# Minibinder interface with a DUF4219 domain-containing protein

The target is a DUF4219 domain-containing protein from Ananas comosus var. bracteatus.

Target sequence: MALNRMIQPQLPKFTGKNFDYWSIQIKCLFSSQKLWDIVKDGFKDVTDSEFEILTAAKKEALKDCRKKDRKALFFLYQAVDEAIFERLSNAKIAKEAWDMLERVIEVQIK

Starting binder sequence: SLSPMDIIEKDLEEEGGGFIEEITEFENSVNLISKELASKKEAKEAKEILRKIYEKNKDLFEKLIIKQAKIDDAYYLVIEFQKRPQ

Folding the sequences together gives this model.
């Protein structure tokens, strides 16, 4: 079994009250792994039929985008409690999850 | 002796945990991310293995959290074994 193994000192958890501090920490994590741009800006995905007609180079580039985005999305899922996860779980890409999270916070701050 | 991450990895090998792609040890938890799963049935079977591993290691872990995500037609598990306080 070939597992990717990592040891990290801490994963900041968002519980609904510490967004400003938590968001700084999670953005630093995303930036250190070169993931913040895809979270901030998103990426343009395609349907299965559109994917099949892409060149081999474009297929590979898109697979890399999907892999980066999935890694970012799963970091977000790990960094929030279960209640917040359920609010984000319909997201298709990391940008959607991040935008949903910001919207949750805007409502609470009001 | 083995770290909490090493123990989970050993138990995954014994119980058929080939569905795990990544394992990360944090200060207070051991986190796992699954490979892509083709069906709810595969996700359910994977959860059963994870719960069995959790039950074997309650001396080390106080809680198991499993988050299930669906992206397009595939399922993914995002897993957290929360360590007992030292």
């Amino acid at each position: 079994m070939a597992l990717n193994r990592m040891i990290q000192p801490q994963l900041p958890k968002f519980t609904g009250k510490n967004f400003d501090y938590w968001s700084i920490q999670i953005k630093c994590l995303f930036s250190s792994q070169k993931l913040w741009d895809i979270v901030k800006d998103g990426f343009k995905d395609v349907t299965d039929s559109e994917f099949e007609i892409l060149t081999a180079a474009k297929k590979e580039a898109l697979k890399d985008c999907r892999k980066k985005d999935r890694k970012a999305l799963f970091f977000l899922y790990q960094a929030v409690d279960e209640a917040i996860f359920e609010r984000l779980s319909n997201a298709k890409i990391a940008k959607e999850a991040w935008d949903m999270l910001e919207r949750v916070i805007e409502v609470q701050i009001k | 002796s083995l770290s909490p991450m090493d123990i989970i990895e050993k138990d995954l090998e014994e119980e058929g945990g080939g569905f795990i792609e990544e394992i990360t040890e944090f200060e207070n938890s051991v986190n796992l991310i699954s490979k892509e799963l083709a069906s709810k049935k595969e996700a359910k079977e994977a959860k059963e293995i994870l719960r069995k591993i959790y039950e074997k290691n309650k001396d080390l872990f106080e809680k198991l959290i499993i988050k299930q995500a669906k992206i397009d037609d595939a399922y993914y598990l995002v897993i957290e074994f929360q360590k007992r306080p030292q």

Nothing here is measured experimentally; all structures and binding effects are computational predictions.

## The binder's first helix, sheet and loops

Computed against the template (the best binder so far), Glu9→His + Glu22→Asp + Glu27→Leu is strongly negative for binding. In the template, Glu9 forms a salt bridge with target Arg5, Glu22 rests against target Asn4, and Glu27 hydrogen-bonds backbone to backbone with target Pro9. The mutant has no reliable placement, so no change can be singled out.

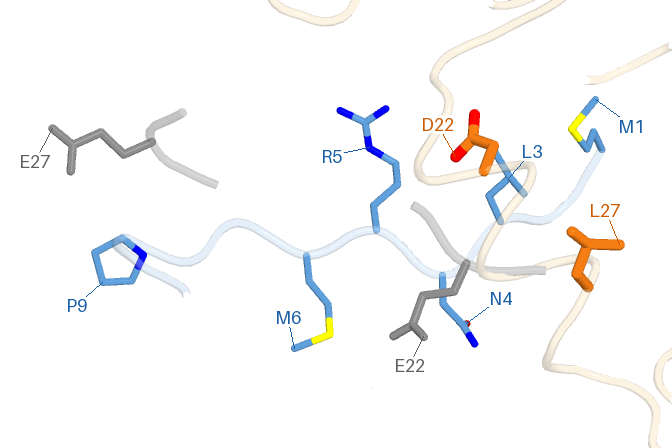
Glu22→Asp + Glu27→Leu overlaid on the template's pose near target Asn4 and Pro9, with old side chains gray, new ones orange and target residues blue. Dashes in these pictures mark polar contacts in a single prediction; the text follows the consensus of the predictions, so the two can differ.

Predicted binding after Met5→Tyr + Val30→Ile + Tyr76→Asp is much weaker, again without a dependable pose. The template's Met5 touches target Arg5 and Ile7, while Val30 has no consistent contact. Its Tyr76 hydrogen-bonds to target Arg70 and covers Phe74, a nonpolar surface that likely suits aspartate poorly.

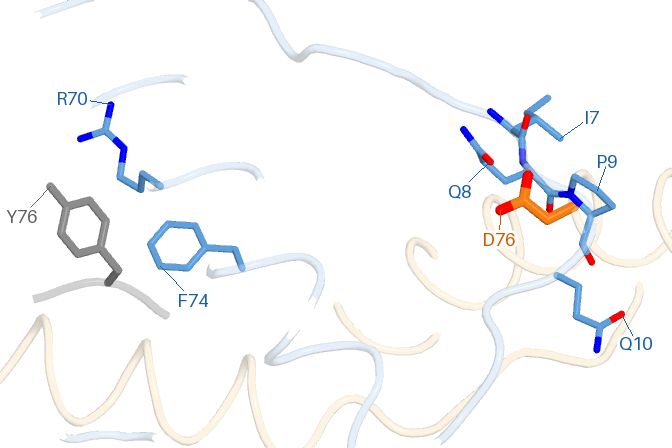
Tyr76→Asp overlaid on the template's pose near target Arg70 and Phe74.

With Gly17→Ala + Ile20→Val + Gln68→Tyr, modelled binding gets worse. Binder position 20 shifts from target Leu3 to Met1, position 17 loses its faint touch on Met1, and position 68 still only grazes target Phe85. Binder Glu22 gains a salt bridge to target Lys71, but the binder's bonds to target Glu82 and Arg70 disappear.

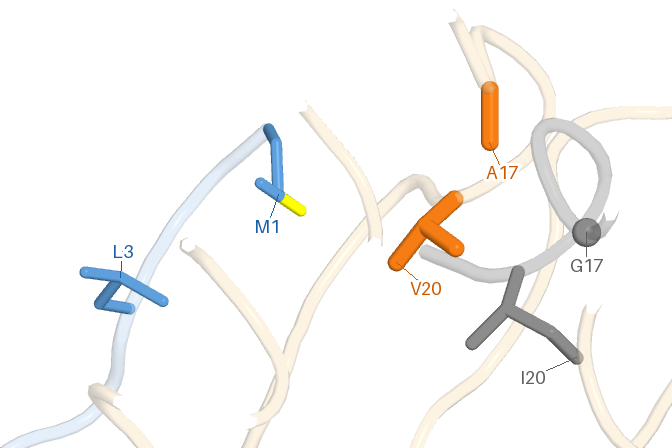
Ile20→Val + Gly17→Ala beside target Met1 and Leu3.

What Ser29→Glu does is sharply reduce predicted binding. Binder Ser29 has no stable target contact and the mutant cannot be placed with confidence, so the contacts offer no explanation.

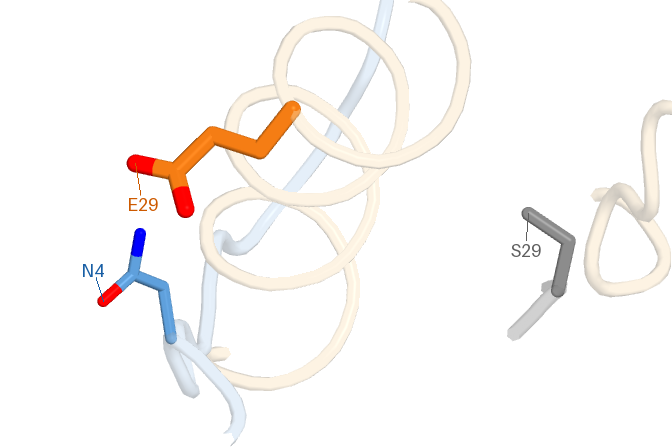
Ser29→Glu overlaid on the template's pose, with target Asn4 drawn.

## The target's helix and the segment around Gln10

Per the model, binding after Ile33→Tyr moves upward. The binder's isoleucine touches only target Phe74, whereas tyrosine also reaches target Lys71, plausibly because its ring offers the lysine's long side chain a broad surface. Binder Glu22 also pairs with Lys71 and binder Phe26 meets target Phe75, although some contacts with target Asn4, Arg5 and Glu82 lapse. This mutant becomes the template.

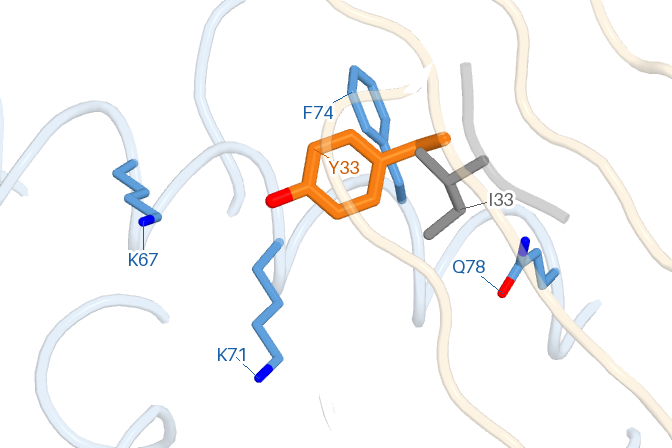
Ile33→Tyr among target Lys71, Phe74 and Gln78.

For predicted binding, Glu27→Pro + Asn28→Asp + Ser29→Glu is beneficial. Binder Pro27 nestles against target Pro9 and Gln10, which the glutamate only brushes, and may stiffen the loop. Asp28 keeps the asparagine's hydrogen bond to Gln10, and Glu29 adds a salt bridge to target Lys13. Since Ser29→Glu fares badly alone, its value apparently depends on the surrounding sequence. All three changes enter the template.

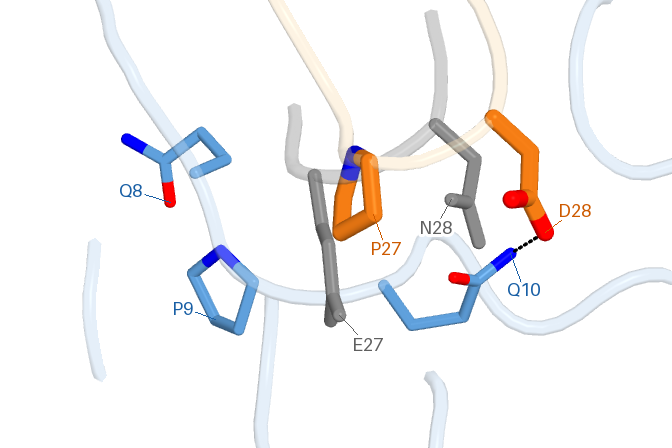
Glu27→Pro + Asn28→Asp beside target Gln8, Pro9 and Gln10.

Computed against this template, Asp6→Glu + Phe26→Tyr + Ala69→Pro is about flat for binding. Binder position 6 loses its salt bridge to target Arg5, and position 26 leaves target Phe75 while keeping Gln8, Gln10 and Leu11. Pro69 sits against target Tyr77 and Phe85, where alanine makes little contact. Gains and losses may cancel; the template stays.

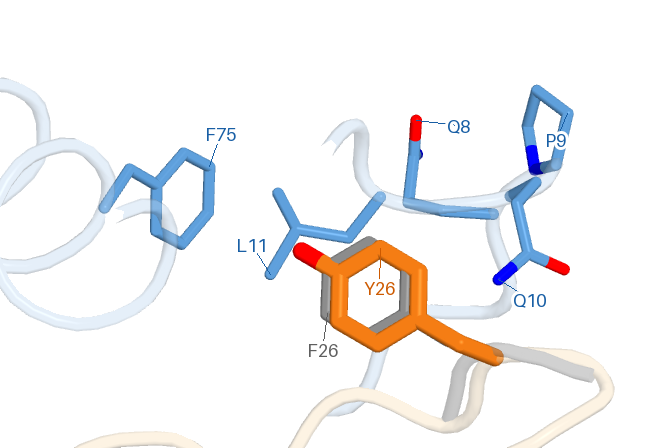
Phe26→Tyr near target Gln8, Gln10, Leu11 and Phe75.

## The edge strand and the central sheet

Binding after Ile23→Gln + Lys67→Tyr + Val78→Met is predicted to be far weaker, with no trustworthy pose. All three binder positions are well engaged in the template. Ile23 lies against target Leu3 and Arg5 within the strand pairing, Lys67 hydrogen-bonds to the backbone of target Tyr77 and Val80, and Val78 fits among target Phe74, Tyr77 and Gln78. Any of these changes could be responsible.

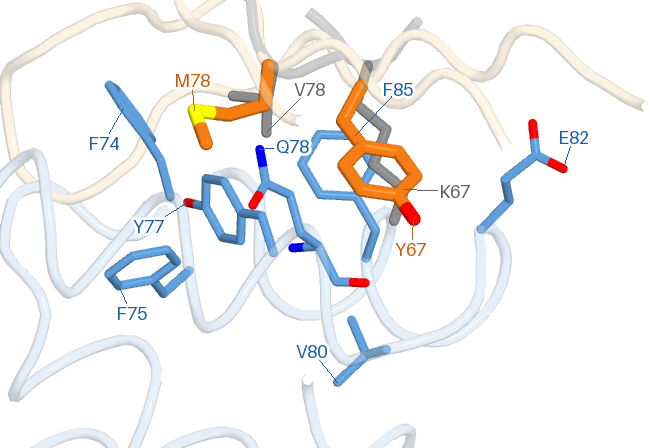
Lys67→Tyr + Val78→Met overlaid on the template's pose near target Phe74, Tyr77, Gln78 and Val80.

When it comes to Ile20→Met + Glu22→Asp + Tyr76→Leu, computed binding gets much worse. Binder Met20 scarcely reaches target Leu3. The shorter Asp22 hydrogen-bonds to target Asn4 but gives up Met6 and Lys71. Leu76 loses the tyrosine's hold on target Arg70 and Phe74, and a new salt bridge from binder Glu36 to Arg70 evidently does not compensate.

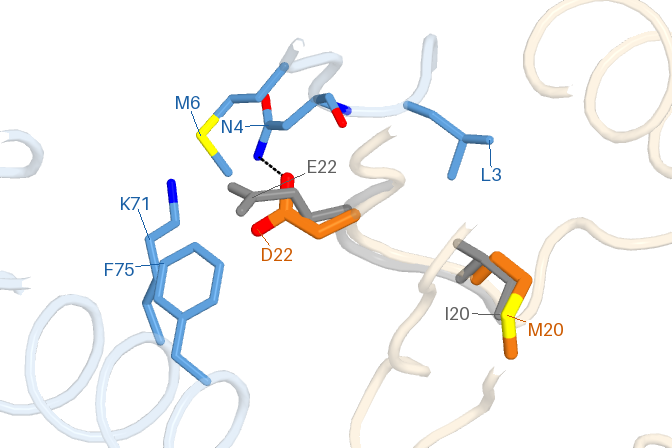
Glu22→Asp + Ile20→Met near target Leu3, Asn4, Met6 and Lys71.

Glu21→Ser + Phe26→Leu + Ala69→Leu greatly reduces expected binding. Binder Ser21 keeps the backbone bond to target Asn4, Leu26 loses target Phe75, and Leu69 makes fuller contact with target Phe74 and Tyr77. Links to target Met1, Ile7 and Gln78 fade elsewhere. Losing Phe75 is an unlikely sole cause, since the Tyr26 mutant loses it too and holds level.

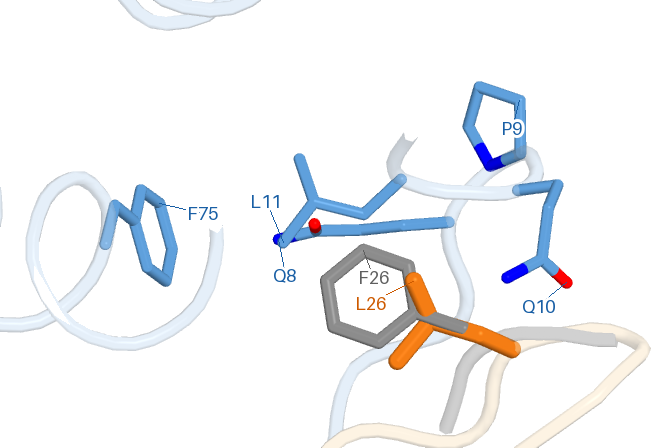
Phe26→Leu near target Gln8, Gln10, Leu11 and Phe75.

Per the model, binding after Gly18→Lys + Thr24→Leu + Tyr33→Arg moves steeply downward. Binder position 18 still just skims target Met1, and Leu24 trades target Gln8 for Phe75. Arg33 keeps target Phe74 and hydrogen-bonds to Gln78, but leaves Lys71, which also loses its salt bridge to binder Glu22. Repulsion between the arginine and that lysine may contribute.

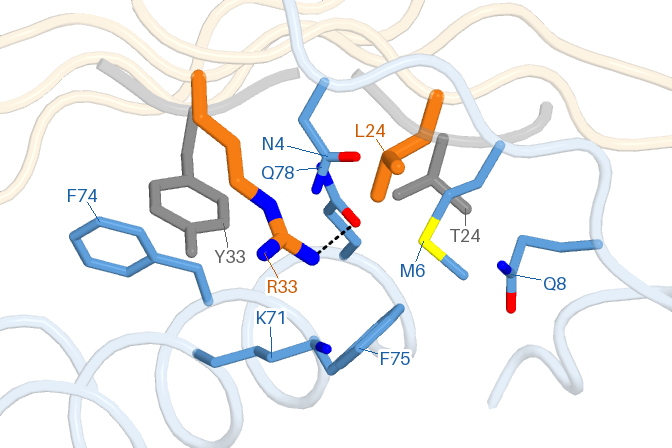
Thr24→Leu + Tyr33→Arg near target Gln8, Lys71, Phe74, Phe75 and Gln78.

## The end of the target's helix and the strand at Asn4

For modelled binding, Lys67→Ile is very harmful. The binder's lysine hydrogen-bonds to the backbone of target Tyr77 and Val80 and lies along Glu82 and Phe85; isoleucine keeps only Phe85. Other binder contacts with target Tyr77, Gln78 and Glu82 also go. The lysine's amine probably caps the carbonyls exposed at the helix end, which a hydrocarbon side chain cannot do.

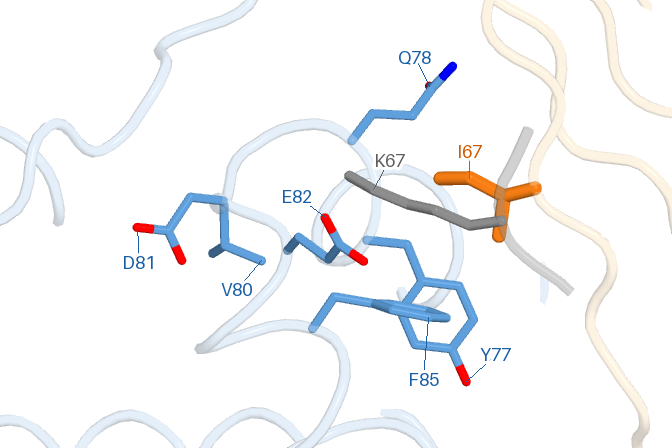
Lys67→Ile beside target Tyr77, Val80, Glu82 and Phe85.

Computed against the template, Asp6→Glu + Glu22→Gln + Phe26→Tyr is positive for binding. Binder Gln22 gives up target Met6 and the Lys71 salt bridge but hydrogen-bonds to the backbone of target Asn4. Glu6 loses the salt bridge to target Arg5, Tyr26 retains only target Gln8 and Leu11, and binder Asn31 loses its hydrogen bond to target Gln78. The earlier Glu6 and Tyr26 mutant points to Gln22 as the helpful change, but it also carries Pro69, so the credit is uncertain. This mutant becomes the template.

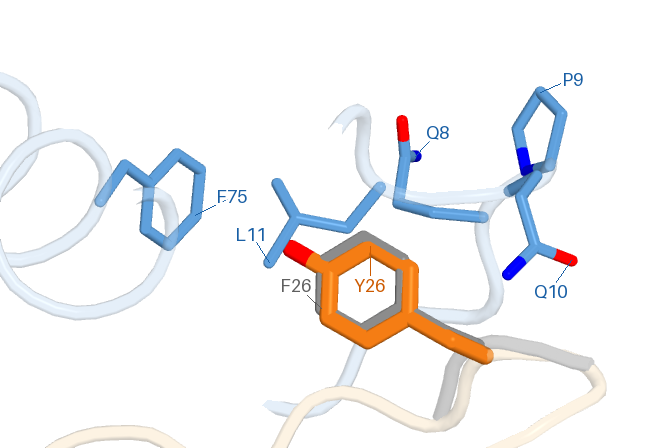
Phe26→Tyr with target Gln8, Gln10, Leu11 and Phe75.

Predicted binding after Thr24→Ser + Lys67→Leu + Ile71→His is much weaker, and the pose is unresolved. The template's Thr24 touches target Met6 and Gln8, and its Ile71 touches target Arg70, Phe74 and Lys92. Leucine at binder position 67 lacks the lysine's amine, consistent with the isoleucine result, though the other changes may also matter.

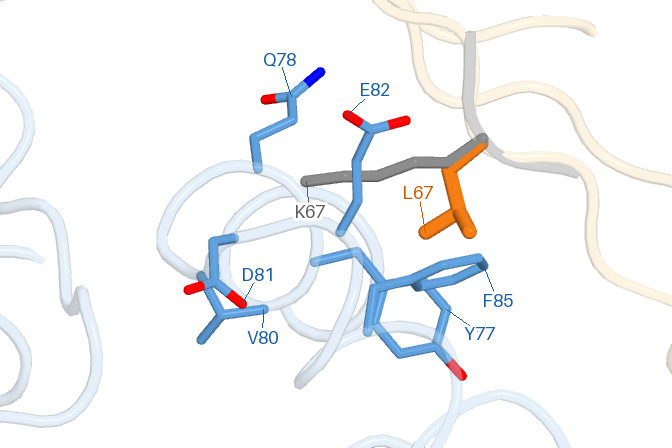
Lys67→Leu overlaid on the template's pose near target Tyr77, Val80, Glu82 and Phe85.

With Gln22→Ile, computed binding gets far worse. Binder Ile22 still touches target Asn4 but cannot make the side-chain hydrogen bond to its backbone, and binder Pro27 and Asp28 lose target Gln10. The glutamine's amide likely helps secure the paired strands.

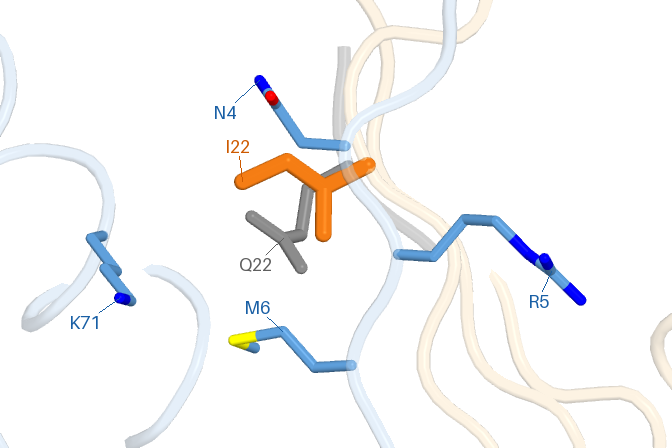
Gln22→Ile beside target Asn4, Arg5, Met6 and Lys71.

What Glu13→Tyr + Lys70→Leu + Tyr76→Glu does is cut predicted binding heavily. Binder position 13 loses target Met1, and Leu70 only grazes target Ser89. Glu76 forms a salt bridge with target Arg70 but abandons Phe74, suggesting that charge pairing does not replace the ring. Binder Tyr26 gains target Gln78, while binder Glu21, Gln22 and Leu32 lose hydrogen bonds to the target.

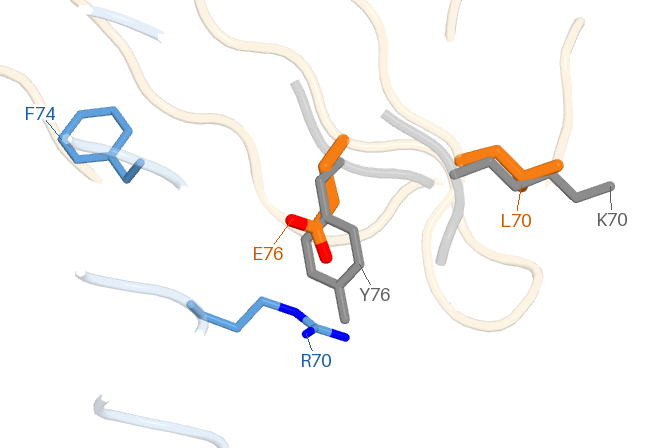
Tyr76→Glu + Lys70→Leu, with target Arg70 and Phe74.

## The whole interface

The best design carries Asp6→Glu + Glu22→Gln + Phe26→Tyr + Glu27→Pro + Asn28→Asp + Ser29→Glu + Ile33→Tyr. It is predicted to bind far better than the starting binder, with a confidently modelled interface.

Final binder sequence: SLSPMEIIEKDLEEEGGGFIEQITEYPDEVNLYSKELASKKEAKEAKEILRKIYEKNKDLFEKLIIKQAKIDDAYYLVIEFQKRPQ

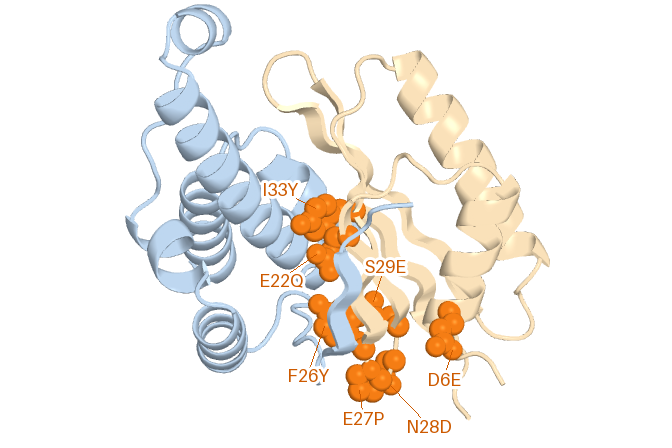
The final complex, with the target pale blue, the binder pale orange and side chains that differ from the start as orange spheres.

The predictions favor a binder whose residues 21 to 25 pair backbone to backbone with target Asn4, Met6 and Gln8, with nonpolar Ile20 and Ile23 against target Leu3 and glutamine at position 22. Next to this strand, they favor binder Pro27, Asp28 and Glu29 as a set, meeting target Pro9, Gln10 and Lys13.

Over the target helix, they favor aromatic and branched nonpolar side chains around target Phe74, supplied by binder Tyr33, Ile71, Tyr76 and Val78. At the helix end, they favor binder Lys67 donating hydrogen bonds to the target backbone.

The clearest changes to avoid are isoleucine at binder positions 22 or 67, which removes those side-chain hydrogen bonds, and Glu29 alone in the starting sequence. Every mutant replacing Tyr76 or Tyr33 is also predicted to bind much worse, although each carries other changes.